# Fitting a minibinder to a charged, glycine-rich helical surface

A surface that mixes charged side chains with glycines and aromatic rings poses a chemical problem: a binder must cover its nonpolar patches while compensating the polar groups it removes from water. Such a site lies on the MTTase N-terminal domain of tRNA-2-methylthio-N(6)-dimethylallyladenosine synthase from *Lachnoclostridium phytofermentans*.

Target sequence: LTFNVQTFGCQMNAKDSEKLAGILETIGYVESDSEEADFVVYNTCTVRENANTRVYGRIGFLGNLKKKNPHMRIALCGCMMQESHVVEKIKKSYRFVDIVFGTHNIFKLAELIYARHT

Starting 66-residue minibinder: MSERWMTPAEFERELRRLIAENPDDDKYPSLLVYFELMAEKLGPGGRFRFVWDEEYGEPSFLIRPQ

This is the structural model for those sequences.
């Protein structure tokens, strides 16, 4: 199984993306440079409004990819996922997104993925 | 695709037309999600313009509060 982590925003997000990649490798996933992976994570954290338009465009692209690869899993995380009204709108609007979590919950994601892998 | 600055109502109309014309493409509904969040935040003075994202080769938009 392959994974891809896309990082949007600041240098602090890059550190979290390294942790996510390490967790997925520990579970047995192999890193891929392609978003056509079995598990794709978008790690988002930007306060700039025009940078976010790009993020939301890419989320739509992932929706199109999942239509072609229905087994793929999509996770969204980052500081934008800490506002409850944003998370609820995302869950309602993006039915193809499997997991939404805040960066403070990064180890909870690993526990869920690890339990299912075994 | 229009490259002029639009009011929230004009932009929504054009974006919903693109959604209707491309029913199997999730990119346009995804842009609508963020547009709705920003239109609510900015109110009727917000301005929006379609652009092409050169890095990913896909449609996107810009926001100008006014």
């Amino acid at each position: 199984l392959t994974f891809n982590v896309q990082t949007f925003g600041c240098q602090m997000n890059a550190k979290d993306s390294e942790k996510l990649a390490g967790i997925l490798e520990t579970i047995g996933y192999v890193e891929s440079d392609s978003e056509e992976a079995d598990f794709v994570v978008y790690n988002t954290c930007t306060v700039r409004e025009n940078a976010n338009t790009r993020v939301y465009g890419r989320i739509g692209f992932l929706g199109n990819l999942k239509k072609k690869n229905p087994h793929m899993r999509i996770a969204l995380c980052g500081c934008m996922m800490q506002e409850s009204h944003v998370v609820e709108k995302i869950k309602k609007s993006y039915r193809f997104v499997d997991i939404v979590f805040g960066t403070h919950n990064i180890f909870k994601l690993a526990e869920l993925i690890y339990a299912r892998h075994t | 695709m229009s490259e002029r600055w639009m009011t929230p109502a004009e932009f929504e109309r054009e974006l919903r037309r693109l959604i209707a014309e491309n029913p199997d493409d999730d990119k346009y509904p995804s842009l609508l999600v963020y547009f709705e969040l920003m239109a609510e935040k900015l109110g009727p003075g917000g301005r929006f313009r379609f652009v092409w994202d050169e890095e990913y080769g896909e449609p996107s938009f810009l926001i100008r509060p006014q």

All structures and binding effects described here were computed, not measured. Each candidate was made by mutating the template, the best design up to that point.

## Candidate 1: V33N

V33N scored far below the starting template and yielded no reliable model of the complex. Val33, in the binder's second helix, had packed against target Tyr56, Lys89, Ser93 and Tyr94. A polar amide may have been too costly to bury in this setting.

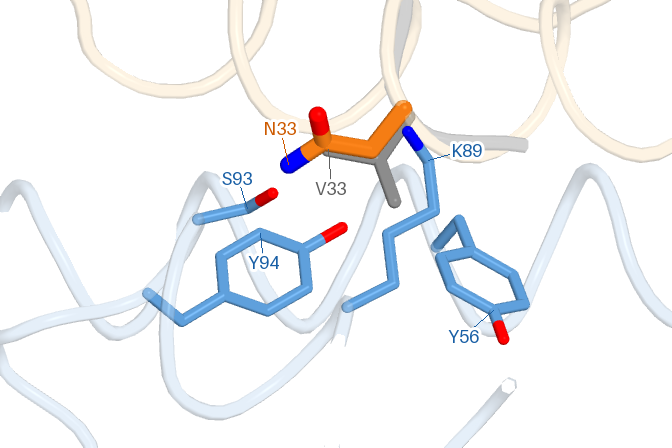
V33N overlaid on the template's pose, with the old side chain gray, the new one orange, and target Tyr56, Lys89, Ser93 and Tyr94 blue. These views use one predicted model apiece and draw its polar contacts as dashes; the description keeps to bonds found in a majority of the models.

## Candidate 2: D26H and V33N

Combining D26H with V33N gave a large predicted loss. Besides replacing the valine, it removed the salt bridge from binder Asp26, earlier in the same helix, to target Lys67. The complex was too uncertain to show what histidine offered in return.

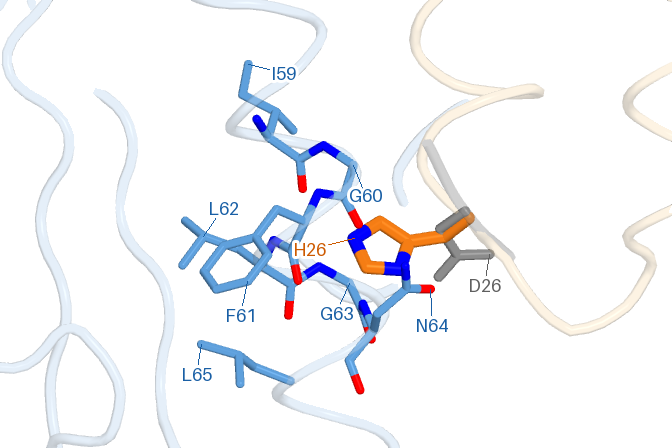
D26H on the template's pose, near target Gly60, Gly63 and Asn64.

## Candidate 3: V33N and E55K

V33N with E55K also scored far below the template, with no dependable placement. Glu55, in a binder loop, had paired with target Arg54. Since V33N alone was already damaging, the effect of this charge reversal remained unknown.

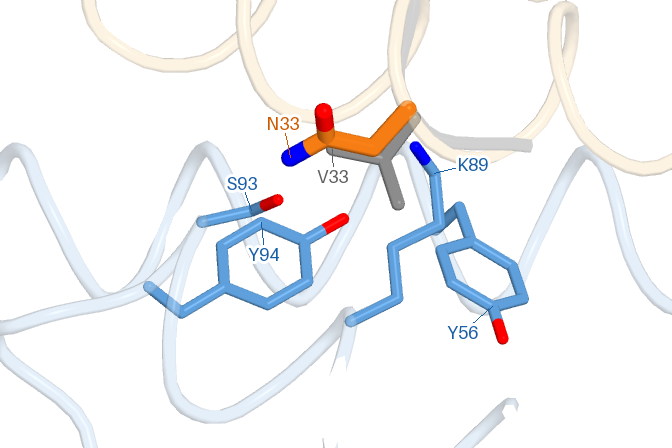
V33N on the template's pose, among target Tyr56, Lys89, Ser93 and Tyr94.

## Candidate 4: K27I and I63M

K27I and I63M produced a predicted gain, and both entered the template. In the binder's second helix, Lys27 had touched only target Gly60; isoleucine also reached target Phe61, plausibly a good partner for a branched hydrocarbon.

On the binder's second strand, Met63 kept the contact with target Glu49 and the backbone hydrogen bond to target Asn50, but packed against Asn50 instead of Thr53. Binder Ser60 gained a hydrogen bond to target Thr53, while binder Ser30 lost one to target Gly60. Neither mutation could be credited separately.

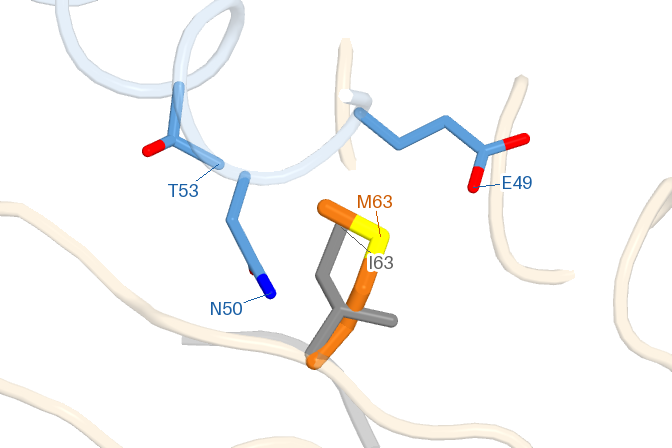
I63M beside target Glu49, Asn50 and Thr53.

## Candidate 5: E55Y, E58R and M63K

Together, E55Y, E58R and M63K scored far below the new template. Binder Glu55 and Glu58 had formed salt bridges with target Arg54 and Arg58. No credible complex emerged, perhaps because both acids were removed and positive charge was added near those arginines.

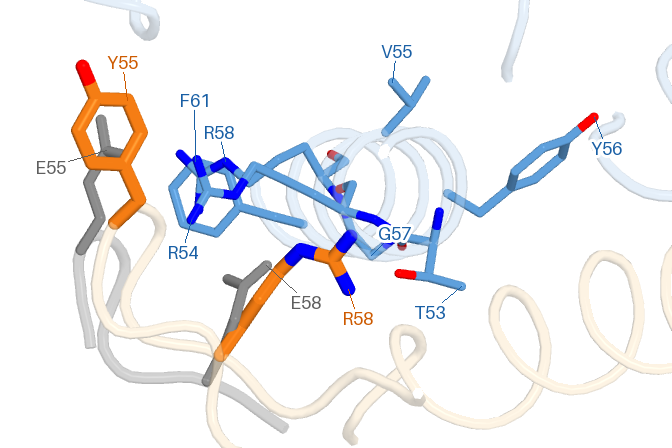
E58R and E55Y on the template's pose, near target Arg54 and Arg58.

## Candidate 6: Y34S, M38K and Y56E

Y34S, M38K and Y56E brought a large predicted loss and left the binder's position uncertain. Binder Tyr34 and Met38 had met the target helix around Glu49, while the binder's own Tyr56 had rested against target Arg54 and Arg58. Replacing all three probably sacrificed considerable packing.

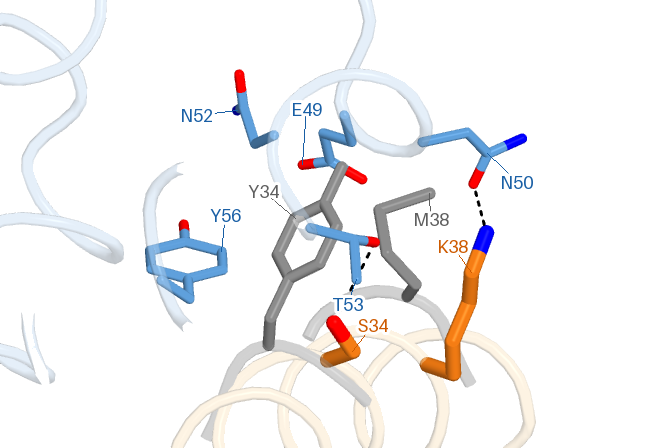
Y34S and M38K near target Glu49, Asn52, Thr53 and Tyr56.

## Candidate 7: D26H, E55K and R64K

With D26H, E55K and R64K, the candidate scored above the template and replaced it. Binder His26 gave up the salt bridge to target Lys67 but kept the backbone hydrogen bond to target Asn64. Its packing spread from target Gly60 to Gly63, Asn64, Lys67 and Phe96. Glycines leave a helix surface open, which may suit a flat ring.

Binder Lys55 exchanged a salt bridge for packing against the like-charged target Arg54, and binder position 64 made no lasting contact before or after. The histidine offered the clearest explanation, although it was never tested alone.

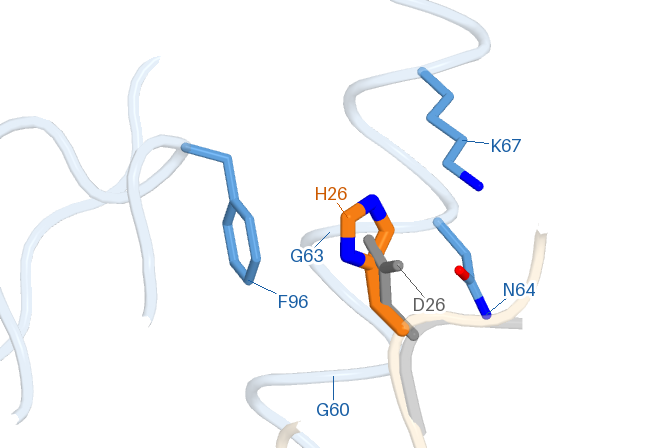
D26H with target Gly60, Gly63, Asn64, Lys67 and Phe96.

## Candidate 8: H26D and M63E

H26D with M63E scored far below the template. Binder Asp26 recovered its salt bridge but lost the ring's broad contact. Binder Glu63 lost the packing and backbone hydrogen bond at target Asn50 and sat close to target Glu49, where repulsion probably added to the cost.

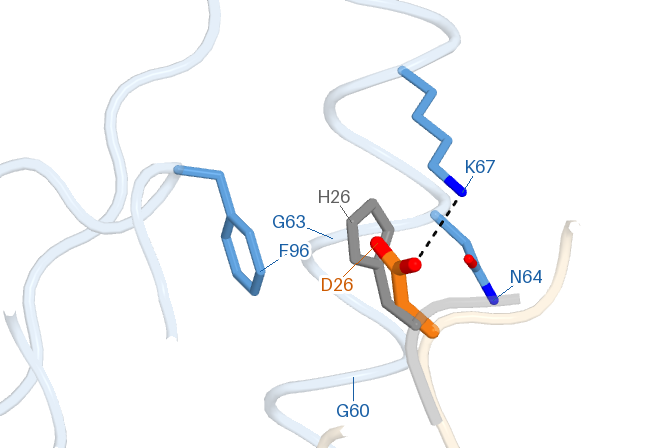
H26D facing target Gly60, Asn64, Lys67 and Phe96.

## Candidate 9: Y34L

Y34L alone caused a large predicted loss. Binder Tyr34 had hydrogen-bonded to target Asn52 and the Glu49 backbone while lying against Asn52, Thr53 and Tyr56. Leucine touched only target Val55, and the binder shifted, breaking two hydrogen bonds made by its Ser30. Hydrophobicity alone apparently could not replace tyrosine's shape and hydroxyl.

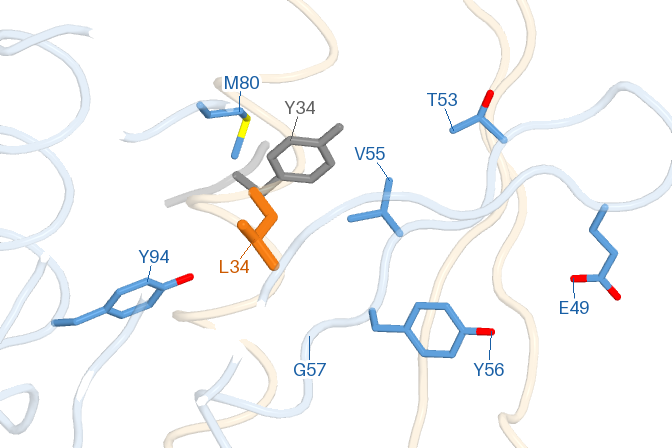
Y34L amid target Glu49, Thr53, Val55 and Tyr56.

## Candidate 10: V33F and Y34Q

The pair V33F and Y34Q scored far below the template and could not be placed reliably. Phenylalanine may have crowded the space between target Tyr56, Lys89 and Tyr94, while glutamine lacked the aromatic face of binder Tyr34.

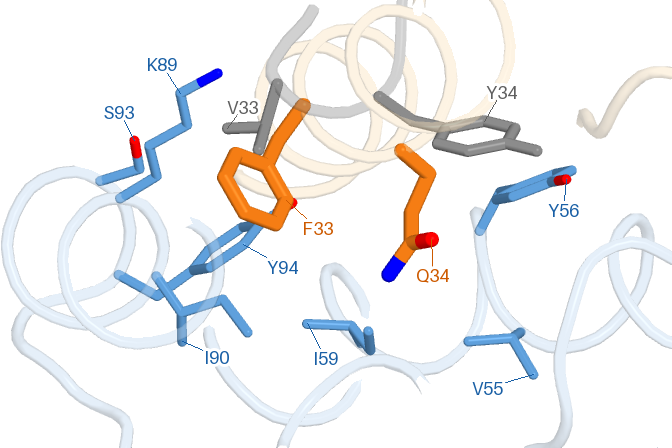
Y34Q and V33F near target Tyr56, Lys89 and Tyr94.

## Candidate 11: V33N

On this template, V33N gave a predicted gain and was carried forward. Binder Asn33 lost contact with target Tyr56 but still packed against Lys89 and Tyr94, adding a hydrogen bond to the latter. Binder Ser60 lost its bond to target Thr53.

The new bond may have paid for burying the amide. Yet the same mutation had severely harmed the starting design. The intervening mutations perhaps steadied the interface enough to accommodate it, though the contacts did not establish why.

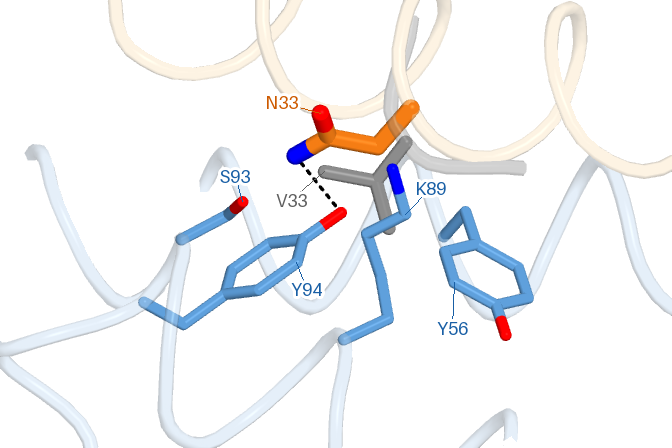
V33N beside target Tyr56, Lys89, Ser93 and Tyr94.

## Candidate 12: N33H, Y34L and K55G

N33H, Y34L and K55G led to a large predicted loss, with no trustworthy complex. They replaced the amide bonded to target Tyr94, the ring against target Thr53 and the lysine beside target Arg54. Given its earlier result, Y34L was a likely contributor.

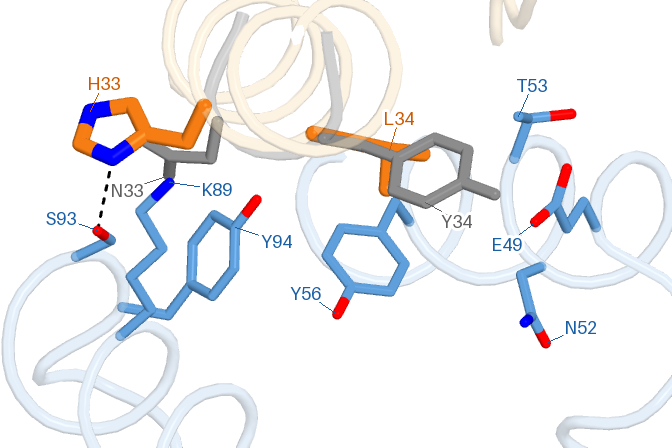
Y34L and N33H near target Thr53, Tyr56 and Tyr94.

## Candidate 13: E58Y

E58Y scored below the template. On the binder's second strand, tyrosine traded the salt bridge with target Arg58 for a hydrogen bond to its backbone and contact with target Gly57. Binder Leu37 also parted from target Lys89. The charge pair seemed worth more than the added packing.

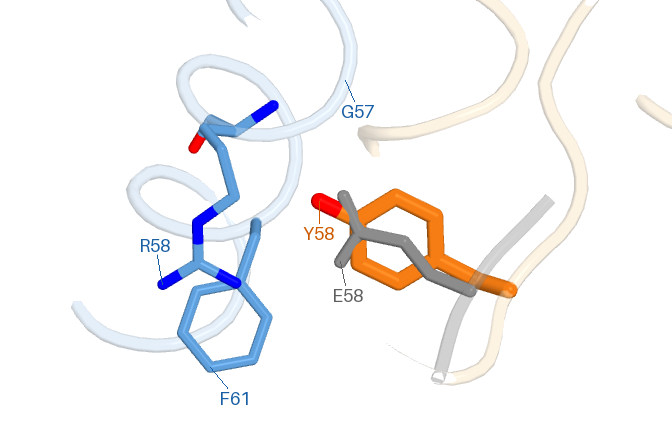
E58Y with target Gly57, Arg58 and Phe61.

## Candidate 14: S30W, F61S and M63H

The combination of S30W, F61S and M63H scored far below the template, its placement unresolved. Binder Ser30 had bridged target Tyr56 and Tyr94, where tryptophan was probably too bulky. The other mutations replaced strand side chains that had covered target Thr53, Glu49 and Asn50.

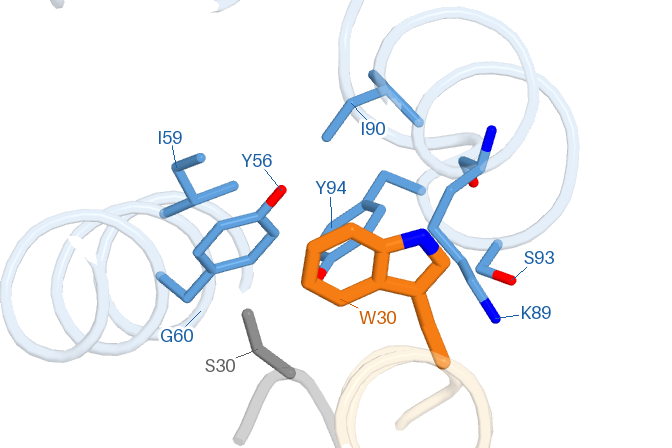
S30W on the template's pose, near target Tyr56, Gly60 and Tyr94.

## Candidate 15: D25S, H26D and M63E

D25S, H26D and M63E gave a large predicted loss. This repeated candidate 8 while also replacing binder Asp25, a loop residue hydrogen-bonded to target Asn64. The model was too uncertain to reveal new contacts.

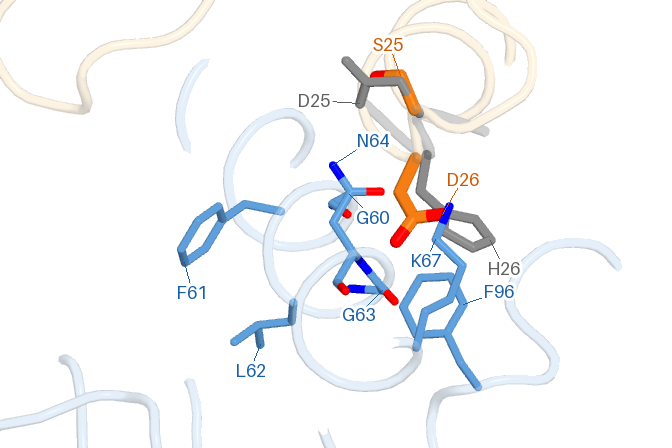
H26D and D25S on the template's pose, near target Asn64 and Lys67.

## Candidate 16: H26G, N33V and K55E

With H26G, N33V and K55E, the design scored below the template. Binder Gly26 retained only the backbone bond to target Asn64, and binder Ile27 lost contact with target Gly60. Valine regained packing but forfeited the bond to target Tyr94. Restoring the salt bridge to target Arg54 evidently did not offset these changes.

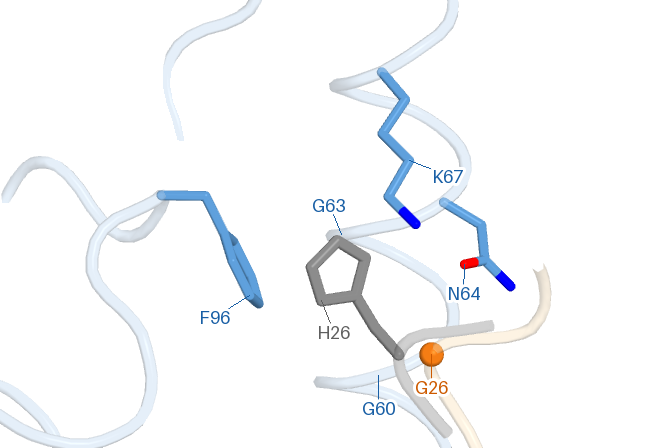
H26G opposite target Gly60, Gly63, Asn64 and Phe96.

## Candidate 17: E36Y and E58R

For E36Y with E58R, the predicted loss was large, and no convincing complex formed. Binder Glu36 and Glu58 had paired with target Lys89 and Arg58. Removing both bridges and setting arginine against arginine probably spoiled the charge match.

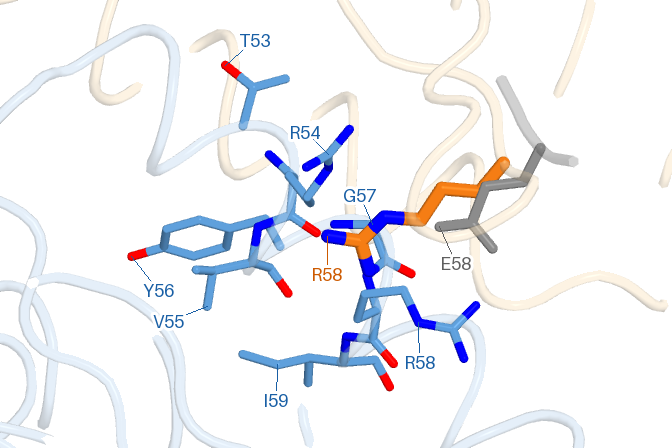
E58R on the template's pose, near target Arg54 and Arg58.

## Candidate 18: S30A

S30A scored far below the template, leaving no reliable binding geometry. Alanine lacks only the hydroxyl through which binder Ser30 had bonded to target Tyr94 and the Tyr56 backbone. Those bonds therefore appeared central to seating the helix.

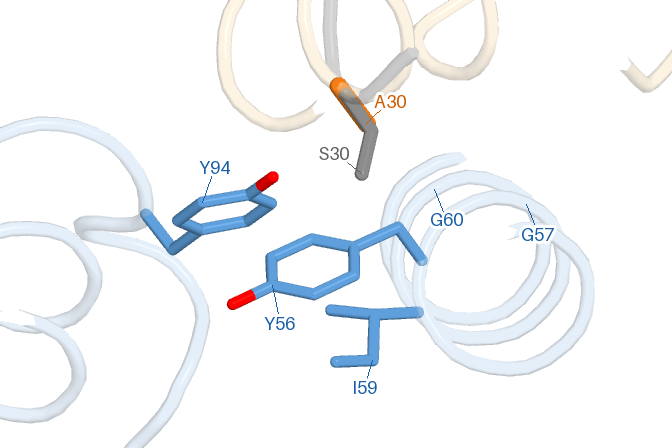
S30A on the template's pose, near target Tyr56, Gly60 and Tyr94.

## Candidate 19: Y34F and E58F

Y34F and E58F produced a large predicted loss. Without a hydroxyl, binder Phe34 lost the bond to target Glu49 and settled against target Tyr56, Ile59, Met80 and Tyr94. Binder Met38 and Lys41 also let go of that glutamate. Binder Phe58 packed against target Gly57, Arg58 and Phe61 but made no salt bridge. New nonpolar contacts apparently could not repay the polar ones lost.

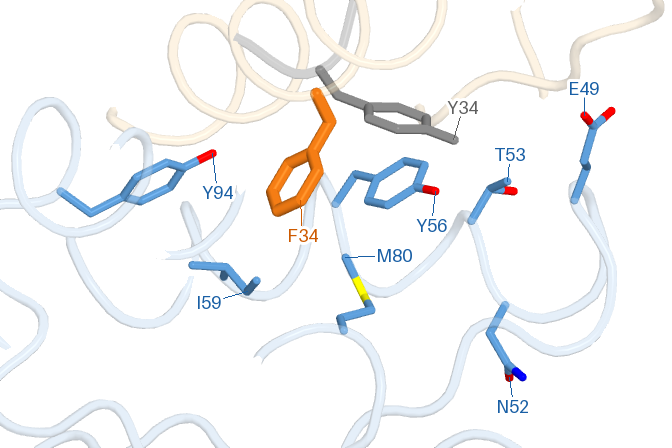
Y34F among target Glu49, Tyr56, Ile59, Met80 and Tyr94.

## The resulting design

Candidate 11 was the best overall, scoring far above the start. It carried D26H, K27I, V33N, E55K, I63M and R64K.

Final sequence: MSERWMTPAEFERELRRLIAENPDDHIYPSLLNYFELMAEKLGPGGRFRFVWDEKYGEPSFLMKPQ

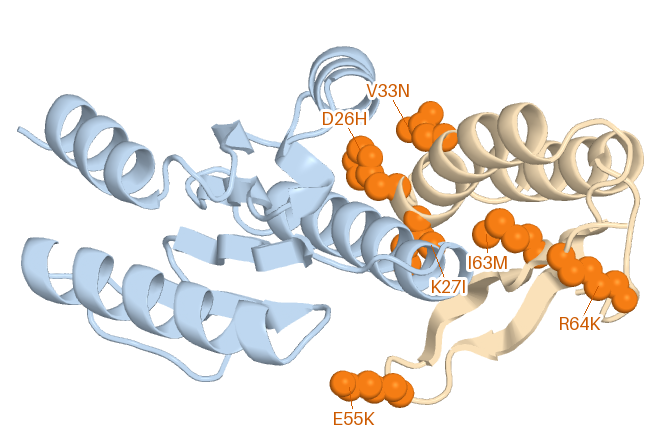
The final complex, with the target pale blue, the binder pale orange and mutated side chains as orange spheres.

## What this target wants from a binder

The predictions favored a binder helix anchored by a small hydroxyl side chain at position 30 and tyrosine at 34; single substitutions at either were very costly. They also favored His26 and Ile27 over the target's glycine-rich patch and Met63 beside target Glu49, although these arrived in groups. Binder Asn33 helped only after other mutations were in place.

Around this core, the best design kept binder Glu36, Asp53 and Glu58 opposite target Lys89, Arg54 and Arg58, and binder Lys41 opposite target Glu49. The acid at binder position 58 had the most direct support, whereas position 55 tolerated lysine. The predictions argued against charged residues at binder position 63, bulky rings at 30 or 33, and trading the polar contacts of positions 30, 34 and 58 for nonpolar packing.